# Designing a minibinder against a DUF7793 domain-containing protein

Our target is a DUF7793 domain-containing protein, possibly just one domain of it.

Target sequence: MMPETIYAAGGKNILRVSGGIIESVWTPGSFVDVDDARDAMKATERICQGQRMPMLSVMADVEISAAARYEFAKSSDVSAIAVLGSSAVDRVVAAATSRDTQYPHEFFTSRTDAVEWLKGLIDAPEIPGMADQEPAARTP

Starting binder: MARRRRYTDEEIYRLFAELAKEFGLFGDEEEFVREYLPELRALFDLIDEHGLDDLSDDEIIEAYRRMFRRRR

This is the structural model for those sequences.
């Protein structure tokens, strides 16, 4: 019996799993300090139940202390993180949280693009109906 | 890979001056250097490292506030 939703960091962080992806939502305007980060990581461990899973992390307009960013960088429970935000400032904060991570970490402003990116990293084949399209060439 | 500083201390101070004025730090260079410059350096290094050179001054200041919870 897995919990459907886990609340962490005093209610500032809400976690759920959908389609094999952890959705981690931080309340806009929140301040995330080291204890909040540790609590969120414990909640992530619980909802993953020992599996490494990709995460969609919604972090728009969130303050994160340096100590909290350092704690997040230690995580081994996630296989990749897509950060969903809305501004250039959110992108800088995401870049700061990506330092020293041991997993792919990317910033998006589109939920659809973020989810597609995460699914492509799991061991997911292309969607069968779309696999008939021409392969894309790689260019600089 | 060589890292180059993109801004001098004076340029960083100038950019930060509006925030410093809100905190009453204008004209107190010793406190600015002691308390803010190392964190501002870290922010600018991150910006350079990730190629985020299109940020406005206001966006840089706001990113600072969100990365380094600040007073004094």
């Amino acid at each position: 019996m897995m919990p459907e939703t886990i609340y962490a960091a005093g209610g500032k962080n809400i976690l759920r799993v959908s389609g094999g992806i952890i959705e981690s939502v931080w309340t806009p305007g929140s301040f995330v300090d080291v204890d909040d980060a540790r609590d969120a990581m414990k909640a992530t461990e619980r909802i993953c139940q020992g599996q490494r899973m990709p995460m969609l992390s919604v972090m728009a307009d969130v303050e994160i202390s340096a100590a909290a960013r350092y704690e997040f960088a230690k995580s081994s429970d996630v296989s990749a993180i897509a950060v969903l935000g809305s501004s250039a400032v959110d992108r800088v904060v995401a870049a700061a949280t990506s330092r020293d991570t041991q997993y792919p970490h990317e910033f998006f402003t589109s939920r659809t693009d973020a989810v597609e990116w995460l699914k492509g990293l799991i061991d997911a084949p292309e969607i069968p109906g779309m696999a008939d399209q021409e392969p894309a060439a790689r260019t600089p | 890979m060589a890292r180059r500083r993109r801004y001098t201390d004076e340029e960083i101070y100038r950019l930060f001056a509006e925030l410093a004025k809100e905190f009453g730090l204008f004209g107190d260079e010793e406190e600015f250097v002691r308390e803010y410059l190392p964190e501002l350096r870290a922010l600018f290094d991150l910006i350079d490292e990730h190629g985020l050179d299109d940020l406005s001054d206001d966006e840089i200041i706001e990113a600072y506030r969100r990365m380094f919870r600040r007073r004094r």

Every structure and every effect on binding we discuss is a computational prediction, not a measurement.

## Trial 1: Leu55→Lys + Glu62→Arg

Due to Leu55→Lys + Glu62→Arg in the binder, the interaction is predicted to be undermined, so we keep the starting design. There, loop residue Leu55 rests on the target's Ala88 and Val92, while Glu62, in the binder's third helix, lies against the target's Val89. The variant has no reliable placement. Positive charges may suit this nonpolar patch poorly, but we cannot separate the two mutations.

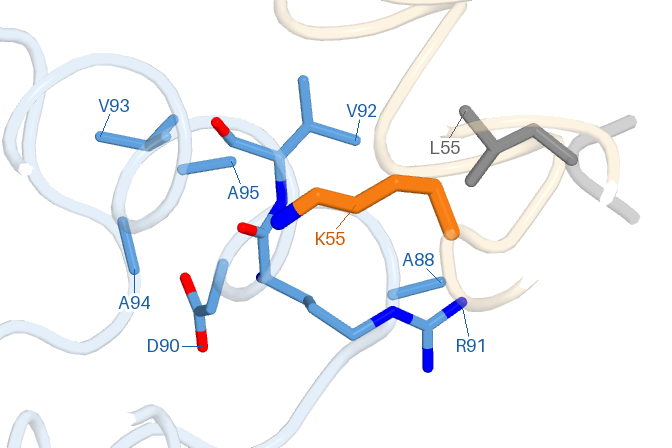
Leu55→Lys overlaid on the earlier pose near target Ala88, Arg91 and Val92, with the old side chain gray, the new one orange and target residues blue. Dashes in these pictures mark polar contacts in a single prediction; a bond that most other predictions lack is treated as absent in the text.

## Trial 2: Leu52→Met

For the Leu52→Met variant, predicted binding improves, and this becomes the best design so far. Both side chains reach from the binder's loop to the target's Arg91 and Val92, so the contacts alone don't explain the gain. Methionine is longer, unbranched and more flexible, and may settle more comfortably along the arginine's hydrocarbon stem.

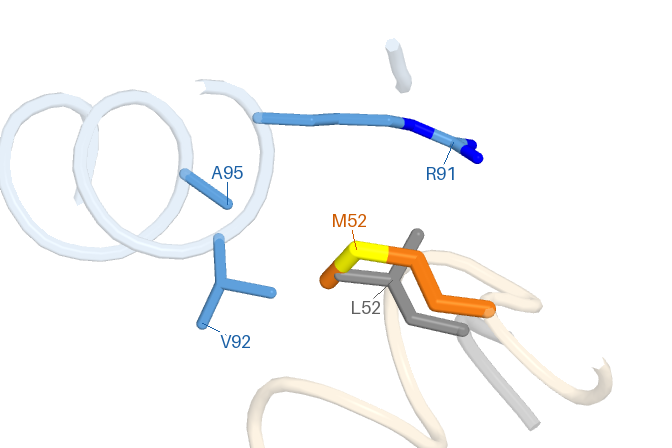
Leu52→Met beside target Arg91, Val92 and Ala95.

## Trial 3: Leu55→Glu

We assess Leu55→Glu, and the computed verdict is strongly detrimental. Leucine covers the target's Ala88 and Val92; with glutamate, the binder cannot be placed with any certainty. Think about the cost: a carboxylate would give up water to lie on side chains that offer nothing in return. That is the likely problem, and we keep leucine.

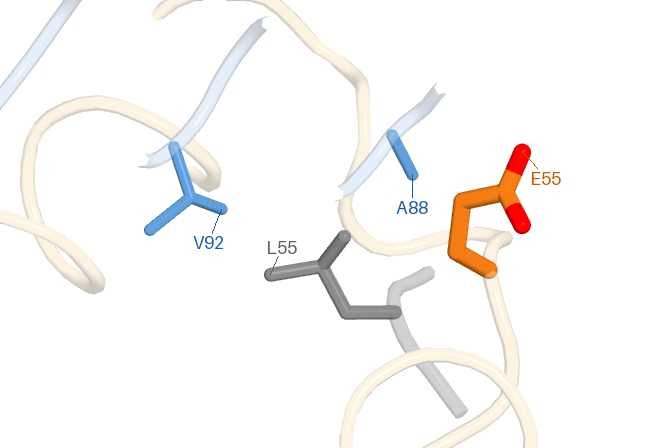
Leu55→Glu beside target Ala88 and Val92.

## Trial 4: Leu55→Asn

Incorporating Leu55→Asn is expected to reduce affinity sharply, so leucine stays. Asparagine is neutral and not far from leucine in size, yet we again lose a dependable pose. Charge, then, is probably not the whole story. The target's Ala88 and Val92 seem to need a hydrophobic partner.

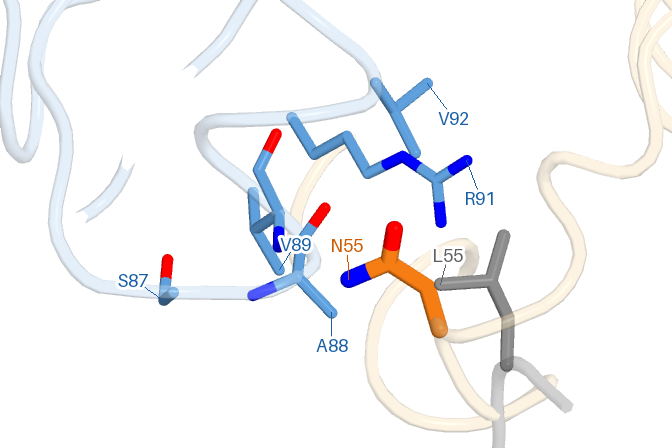
Leu55→Asn overlaid on the earlier pose near target Ala88, Val89 and Val92.

## Trial 5: Met52→Leu + Leu55→Tyr

Due to Met52→Leu + Leu55→Tyr, the modelled interaction is severely undermined, and we take neither forward. Both positions normally touch the target's Val92, but now no clear binding arrangement emerges. We have already seen Leu52 support a pose, so suspicion falls mainly on Tyr55. Its broad ring and polar tip may not fit where leucine does.

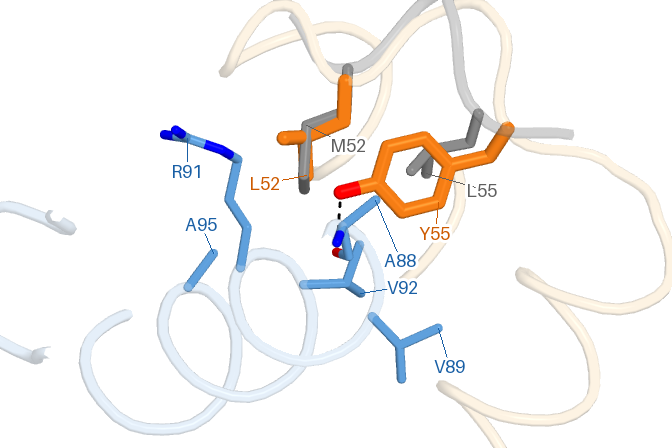
Met52→Leu + Leu55→Tyr near target Ala88, Arg91 and Val92.

## Trial 6: Ala63→Tyr

For the Ala63→Tyr variant, predicted binding deteriorates badly. Ala63, in the binder's third helix, puts just a methyl group against the target's Val92. With tyrosine there, the pose becomes uncertain. When an alanine already touches the other protein, there is often little spare room, and a ring could push the helices apart. We keep alanine.

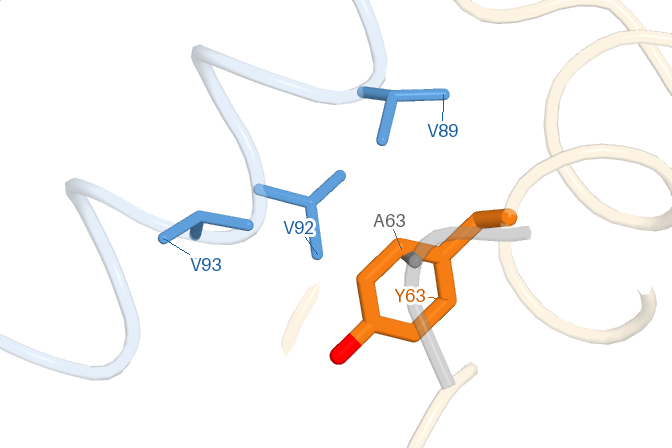
Ala63→Tyr beside target Val89, Val92 and Val93.

## Trial 7: Met52→Leu + Phe68→Trp

Next we assess Met52→Leu + Phe68→Trp, and the predicted verdict is detrimental. Leu52 still meets the target's Arg91 and Val92, and Trp68, just past the binder's third helix, only grazes the target's Arg69, as phenylalanine does. Giving up the favored methionine could explain the decline, with tryptophan's own effect unresolved. Neither mutation is kept.

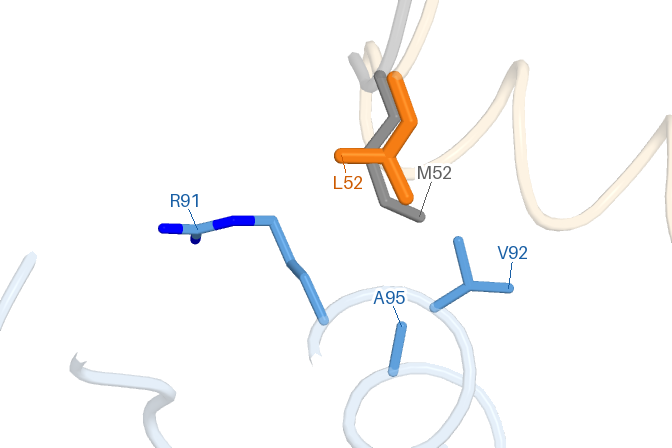
Met52→Leu beside target Arg91, Val92 and Ala95.

## Trial 8: Glu62→Asp + Arg66→Glu

Incorporating Glu62→Asp + Arg66→Glu is predicted to reduce affinity greatly, and we discard the pair. Consider what the binder's Arg66 does. It forms salt bridges with the target's Asp61 and Asp90, lies against Glu63, Val89 and Val93, and makes a backbone-to-backbone hydrogen bond with Ile64.

The variant has no credible pose. Glutamate would face acidic residues, plausibly turning attraction into repulsion, although shortening the binder's Glu62, which touches the target's Val89, could contribute too.

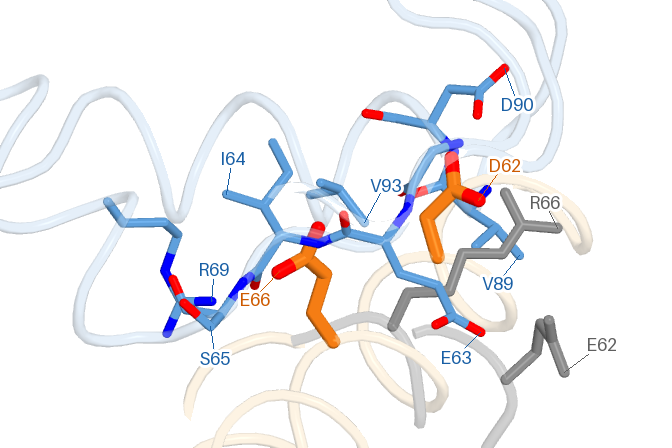
Glu62→Asp + Arg66→Glu overlaid on the earlier pose near target Glu63, Ile64, Val89 and Asp90.

## Trial 9: Glu59→Leu

Due to Glu59→Leu, the computed interaction is heavily undermined, so glutamate stays. Glu59, in the binder's third helix, leans on the target's Val89. You might expect leucine to be a natural partner for valine, yet no trustworthy pose remains. The contacts don't explain this. Perhaps glutamate offers its stem to the valine while keeping its charged end in water.

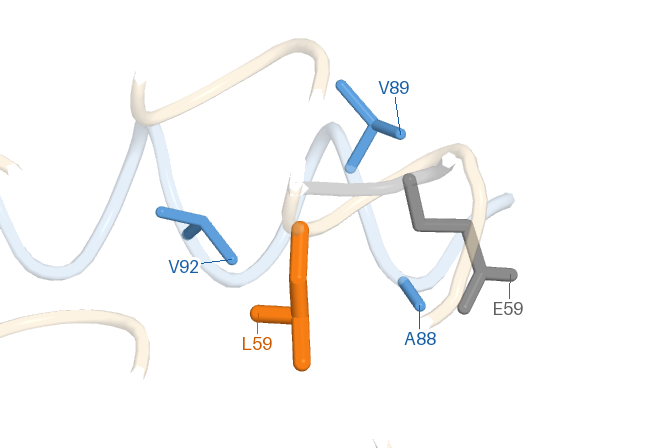
Glu59→Leu overlaid on the earlier pose near target Ala88, Val89 and Val92.

## Trial 10: Met52→Arg

For the Met52→Arg variant, binding is predicted to deteriorate steeply. Methionine nestles against the target's Arg91 and Val92, whereas arginine leaves the binder's position unresolved. Both side chains are long and flexible, but arginine would bring a positive charge next to another one, and that may be the difficulty. We retain methionine.

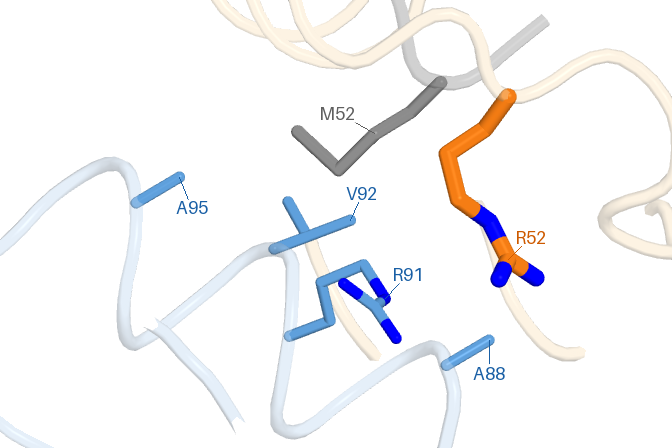
Met52→Arg beside target Ala88, Arg91, Val92 and Ala95.

## Trial 11: Ala42→Glu + Met67→Leu

We evaluate Ala42→Glu + Met67→Leu, and the computed verdict is beneficial, giving us a new best design so far. In the binder's second helix, Ala42 has no consistent contact, while Glu42 reaches the target's Arg99 to form a salt bridge.

In the third helix, Leu67 preserves methionine's backbone hydrogen bond to the target's Arg69 and its contact with Val93 and Ala96, and now also presses against Arg69. Either the charge pair or the added packing could help, and we carry both forward.

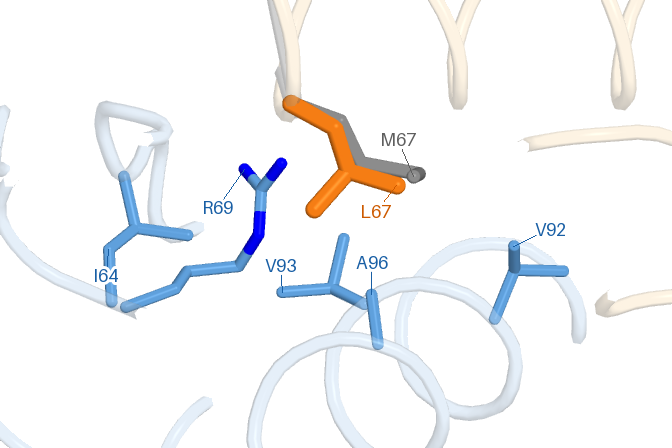
Met67→Leu beside target Arg69, Val93 and Ala96.

## Trial 12: Met52→Tyr + Ala63→Val + Phe68→Asp

Incorporating Met52→Tyr + Ala63→Val + Phe68→Asp is expected to reduce affinity substantially, and all three are dropped. No convincing pose survives. The binder's Met52 and Ala63 both touch the target's Val92, so bulkier replacements may crowd it. Meanwhile, aspartate replaces a ring that only brushes the target's Arg69. We can't say which matters most.

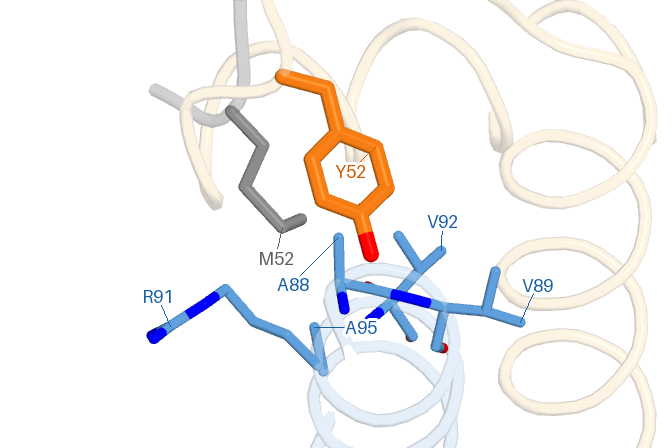
Met52→Tyr overlaid on the earlier pose near target Arg91, Val92 and Ala95.

## Trial 13: Glu42→Asp

With Glu42→Asp, the predicted interaction is essentially undisturbed. Aspartate is one carbon shorter, but it still forms the salt bridge with the target's Arg99. Presumably that long, flexible arginine can meet either acid. With no clear gain, we carry on with Glu42.

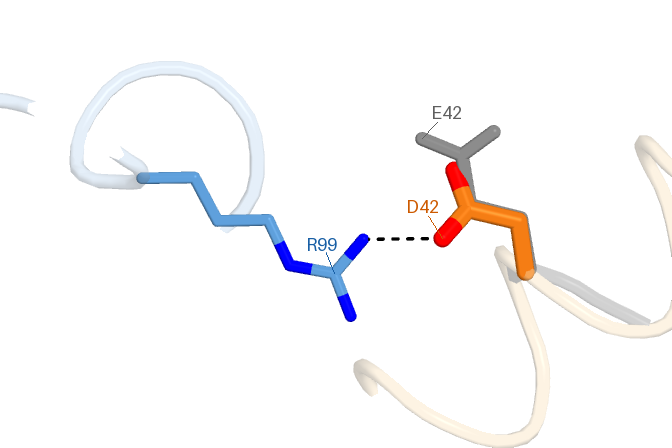
Glu42→Asp beside target Arg99, with the earlier binder overlaid on the new pose.

## Trial 14: Leu43→Val + Leu67→Phe

For the Leu43→Val + Leu67→Phe variant, modelled binding deteriorates markedly, and we keep both leucines. Leu43, in the binder's second helix, only skims the target's Val92, while Leu67 fits against the target's Arg69, Val93 and Ala96. The variant cannot be positioned reliably. A rigid ring may overfill the space at 67, or valine, a poorer helix former, may unsettle the binder itself.

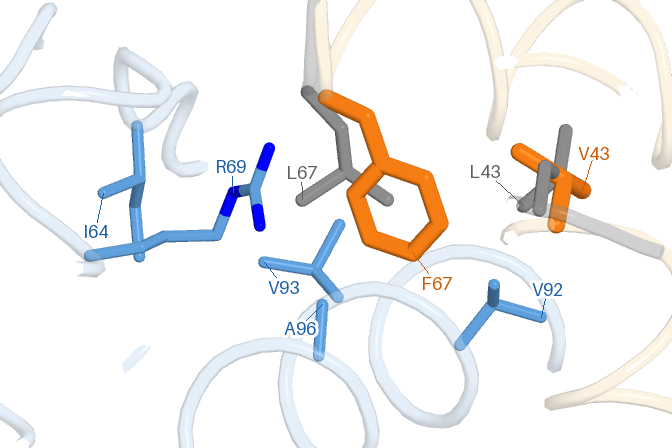
Leu43→Val + Leu67→Phe near target Arg69, Val92, Val93 and Ala96.

## Trial 15: Arg70→Lys

We assess Arg70→Lys, and the predicted verdict is inconsequential. Arg70, in the binder's tail, lies against the target's Phe31, whereas lysine makes no lasting contact. Notice that a contact disappears at little apparent cost, which suggests this outlying one contributes little. The best design so far keeps its arginine.

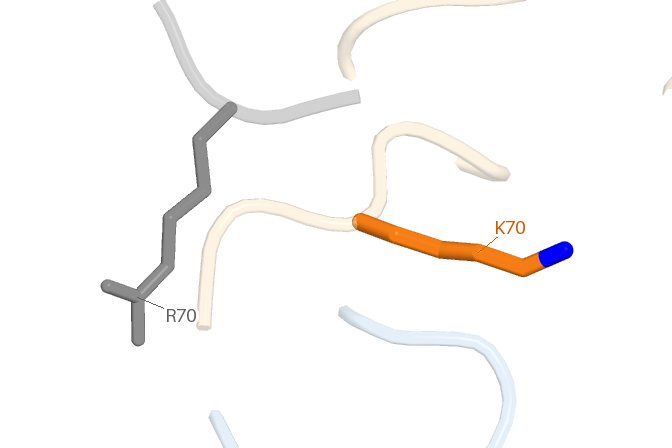
Arg70→Lys, with the earlier binder overlaid on the new pose and no target residue near enough to show.

## Trial 16: Leu46→Ala + Glu59→Ile + Leu67→Met

Incorporating Leu46→Ala + Glu59→Ile + Leu67→Met is predicted to reduce affinity drastically, so we set it aside. The pose is no longer well defined. Leu46, in the binder's second helix, covers the target's Ala95, Ala96 and Arg99, and alanine would probably leave a gap. Ile59 echoes the unfavorable leucine we saw against the target's Val89. Met67 supports a pose in earlier designs, making it the weakest suspect, but none is isolated here.

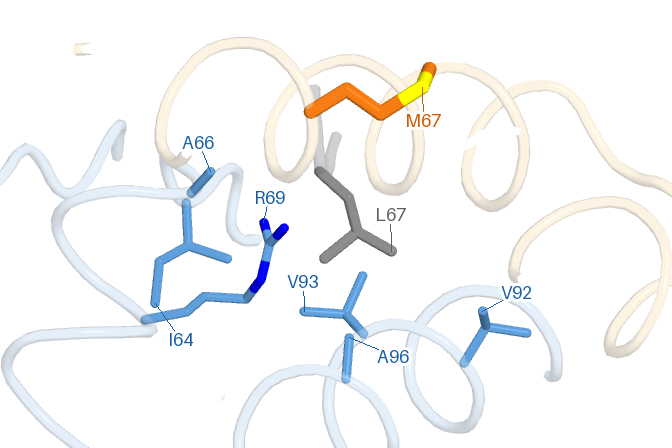
Leu67→Met overlaid on the earlier pose near target Arg69, Val93 and Ala96.

## Trial 17: Leu43→Ser + Leu46→Tyr + Leu55→Glu

Due to Leu43→Ser + Leu46→Tyr + Leu55→Glu, the interaction is predicted to be severely undermined, and none is kept. Here the binder shifts on the target. Ser43 trades leucine's faint touch on the target's Val92 for a hydrogen bond to Arg91. Tyr46 leaves the target's Ala95, Ala96 and Arg99 for Arg91 and Phe107, hydrogen-bonding to the latter's backbone. Glu55 gives up the target's Val92, sits against Ser87, Ala88 and Val89, and hydrogen-bonds to Ser87 and the Ala88 backbone.

Elsewhere, the target's Arg99 loses its salt bridges to the binder's Glu42 and Glu49, pairing with Glu35 and touching Tyr36 instead. The binder's Ile47 finds the target's Ala88, while its His50 leaves Ala95. So new hydrogen bonds need not mean a better interface: they apparently fail to repay the lost packing and charge pairs.

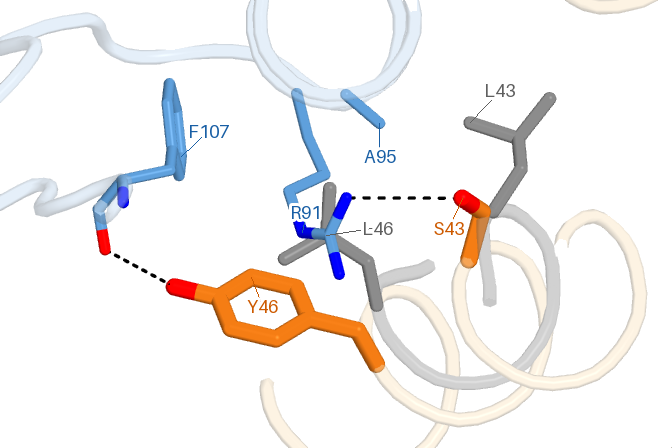
Leu43→Ser + Leu46→Tyr near target Arg91, Ala95 and Phe107, with the earlier binder overlaid on the new pose.

## Trial 18: Glu42→Thr + Leu43→Arg

For the Glu42→Thr + Leu43→Arg variant, computed binding deteriorates sharply, with no settled pose, and we reject it. Threonine cannot make glutamate's salt bridge to the target's Arg99, but earlier designs hold a pose with only alanine there. That points tentatively to Arg43, which puts a large charged group where leucine just reaches the target's Val92.

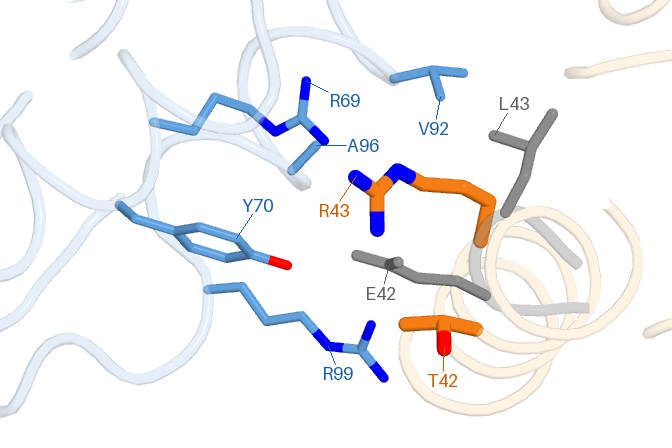
Glu42→Thr + Leu43→Arg overlaid on the earlier pose near target Arg69, Val92, Ala96 and Arg99.

## Trial 19: Tyr7→Thr + Glu42→Trp + His50→Asn

We evaluate Tyr7→Thr + Glu42→Trp + His50→Asn, and the predicted verdict is beneficial, so all three go forward. Trp42 exchanges the salt bridge for packing against the target's Ala96 and Arg99. A broad aromatic ring can cover nonpolar surface and lie favorably against an arginine.

Asn50, in the binder's second helix, has only a glancing contact with the target's Ala95, where histidine rests more fully. Position 7, in a binder loop, has no regular target contact either way. Tryptophan is an appealing explanation, but these mutations come together, so we cannot assign the credit.

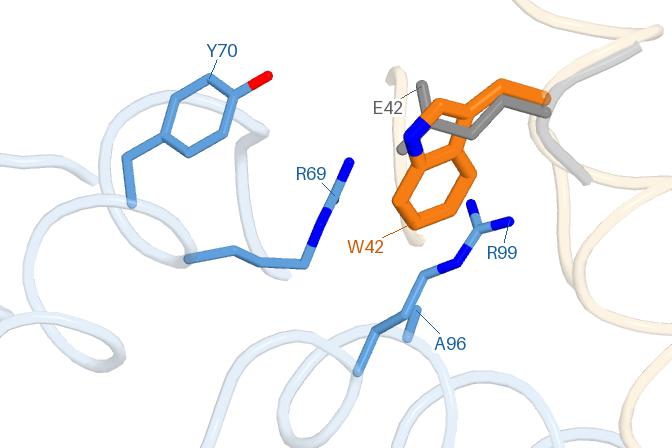
Glu42→Trp beside target Arg69, Tyr70, Ala96 and Arg99.

## What this target wants from a binder

Trial 19 gives us the best design overall, with a confidently modelled interface and predicted binding far better than at the start. It carries Tyr7→Thr + Ala42→Trp + His50→Asn + Leu52→Met + Met67→Leu.

Final binder: MARRRRTTDEEIYRLFAELAKEFGLFGDEEEFVREYLPELRWLFDLIDENGMDDLSDDEIIEAYRRLFRRRR

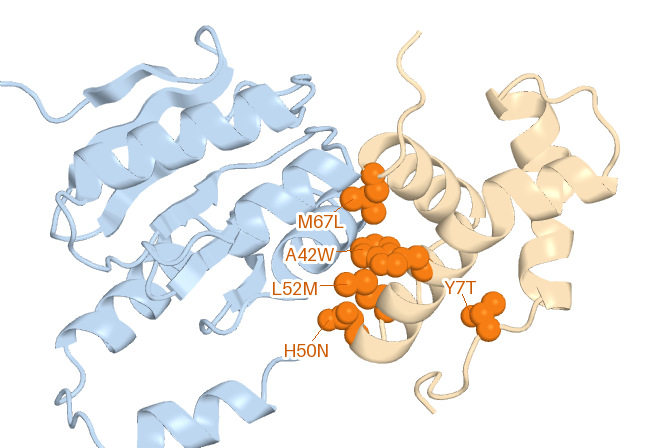
The whole final complex, with the target pale blue, the binder pale orange and side chains that differ from the start as orange spheres.

So, what do the predictions favor? First, closely fitted nonpolar side chains along the target helix from Ala88 to Ala96. The binder supplies Leu55 over Ala88 and Val92, methionine in preference to leucine at 52, and a small Ala63 against Val92. Its Leu46 covers Ala95 and Ala96, and its Leu67 meets Val93, Ala96 and Arg69, although those two are only changed in combinations.

Second, they favor matching the charges around that patch. The binder's Arg66 pairs with the target's Asp61 and Asp90, and its Glu49 with Arg99. Binder position 42 can meet that same arginine with an acid or, as in our best design, with tryptophan. The binder's Glu59 and Glu62 stay beside the target's Val89, and backbone hydrogen bonds from 66 and 67 reach the target's Ile64 and Arg69.

And what do they warn against in the binder? Polar or charged residues at 55, arginine at 52, a large ring at 63 and leucine at 59. With less certainty, because the mutations come in groups, we would also avoid an acid at 66, rings at 55 or 67, and replacing the leucines at 43 and 46.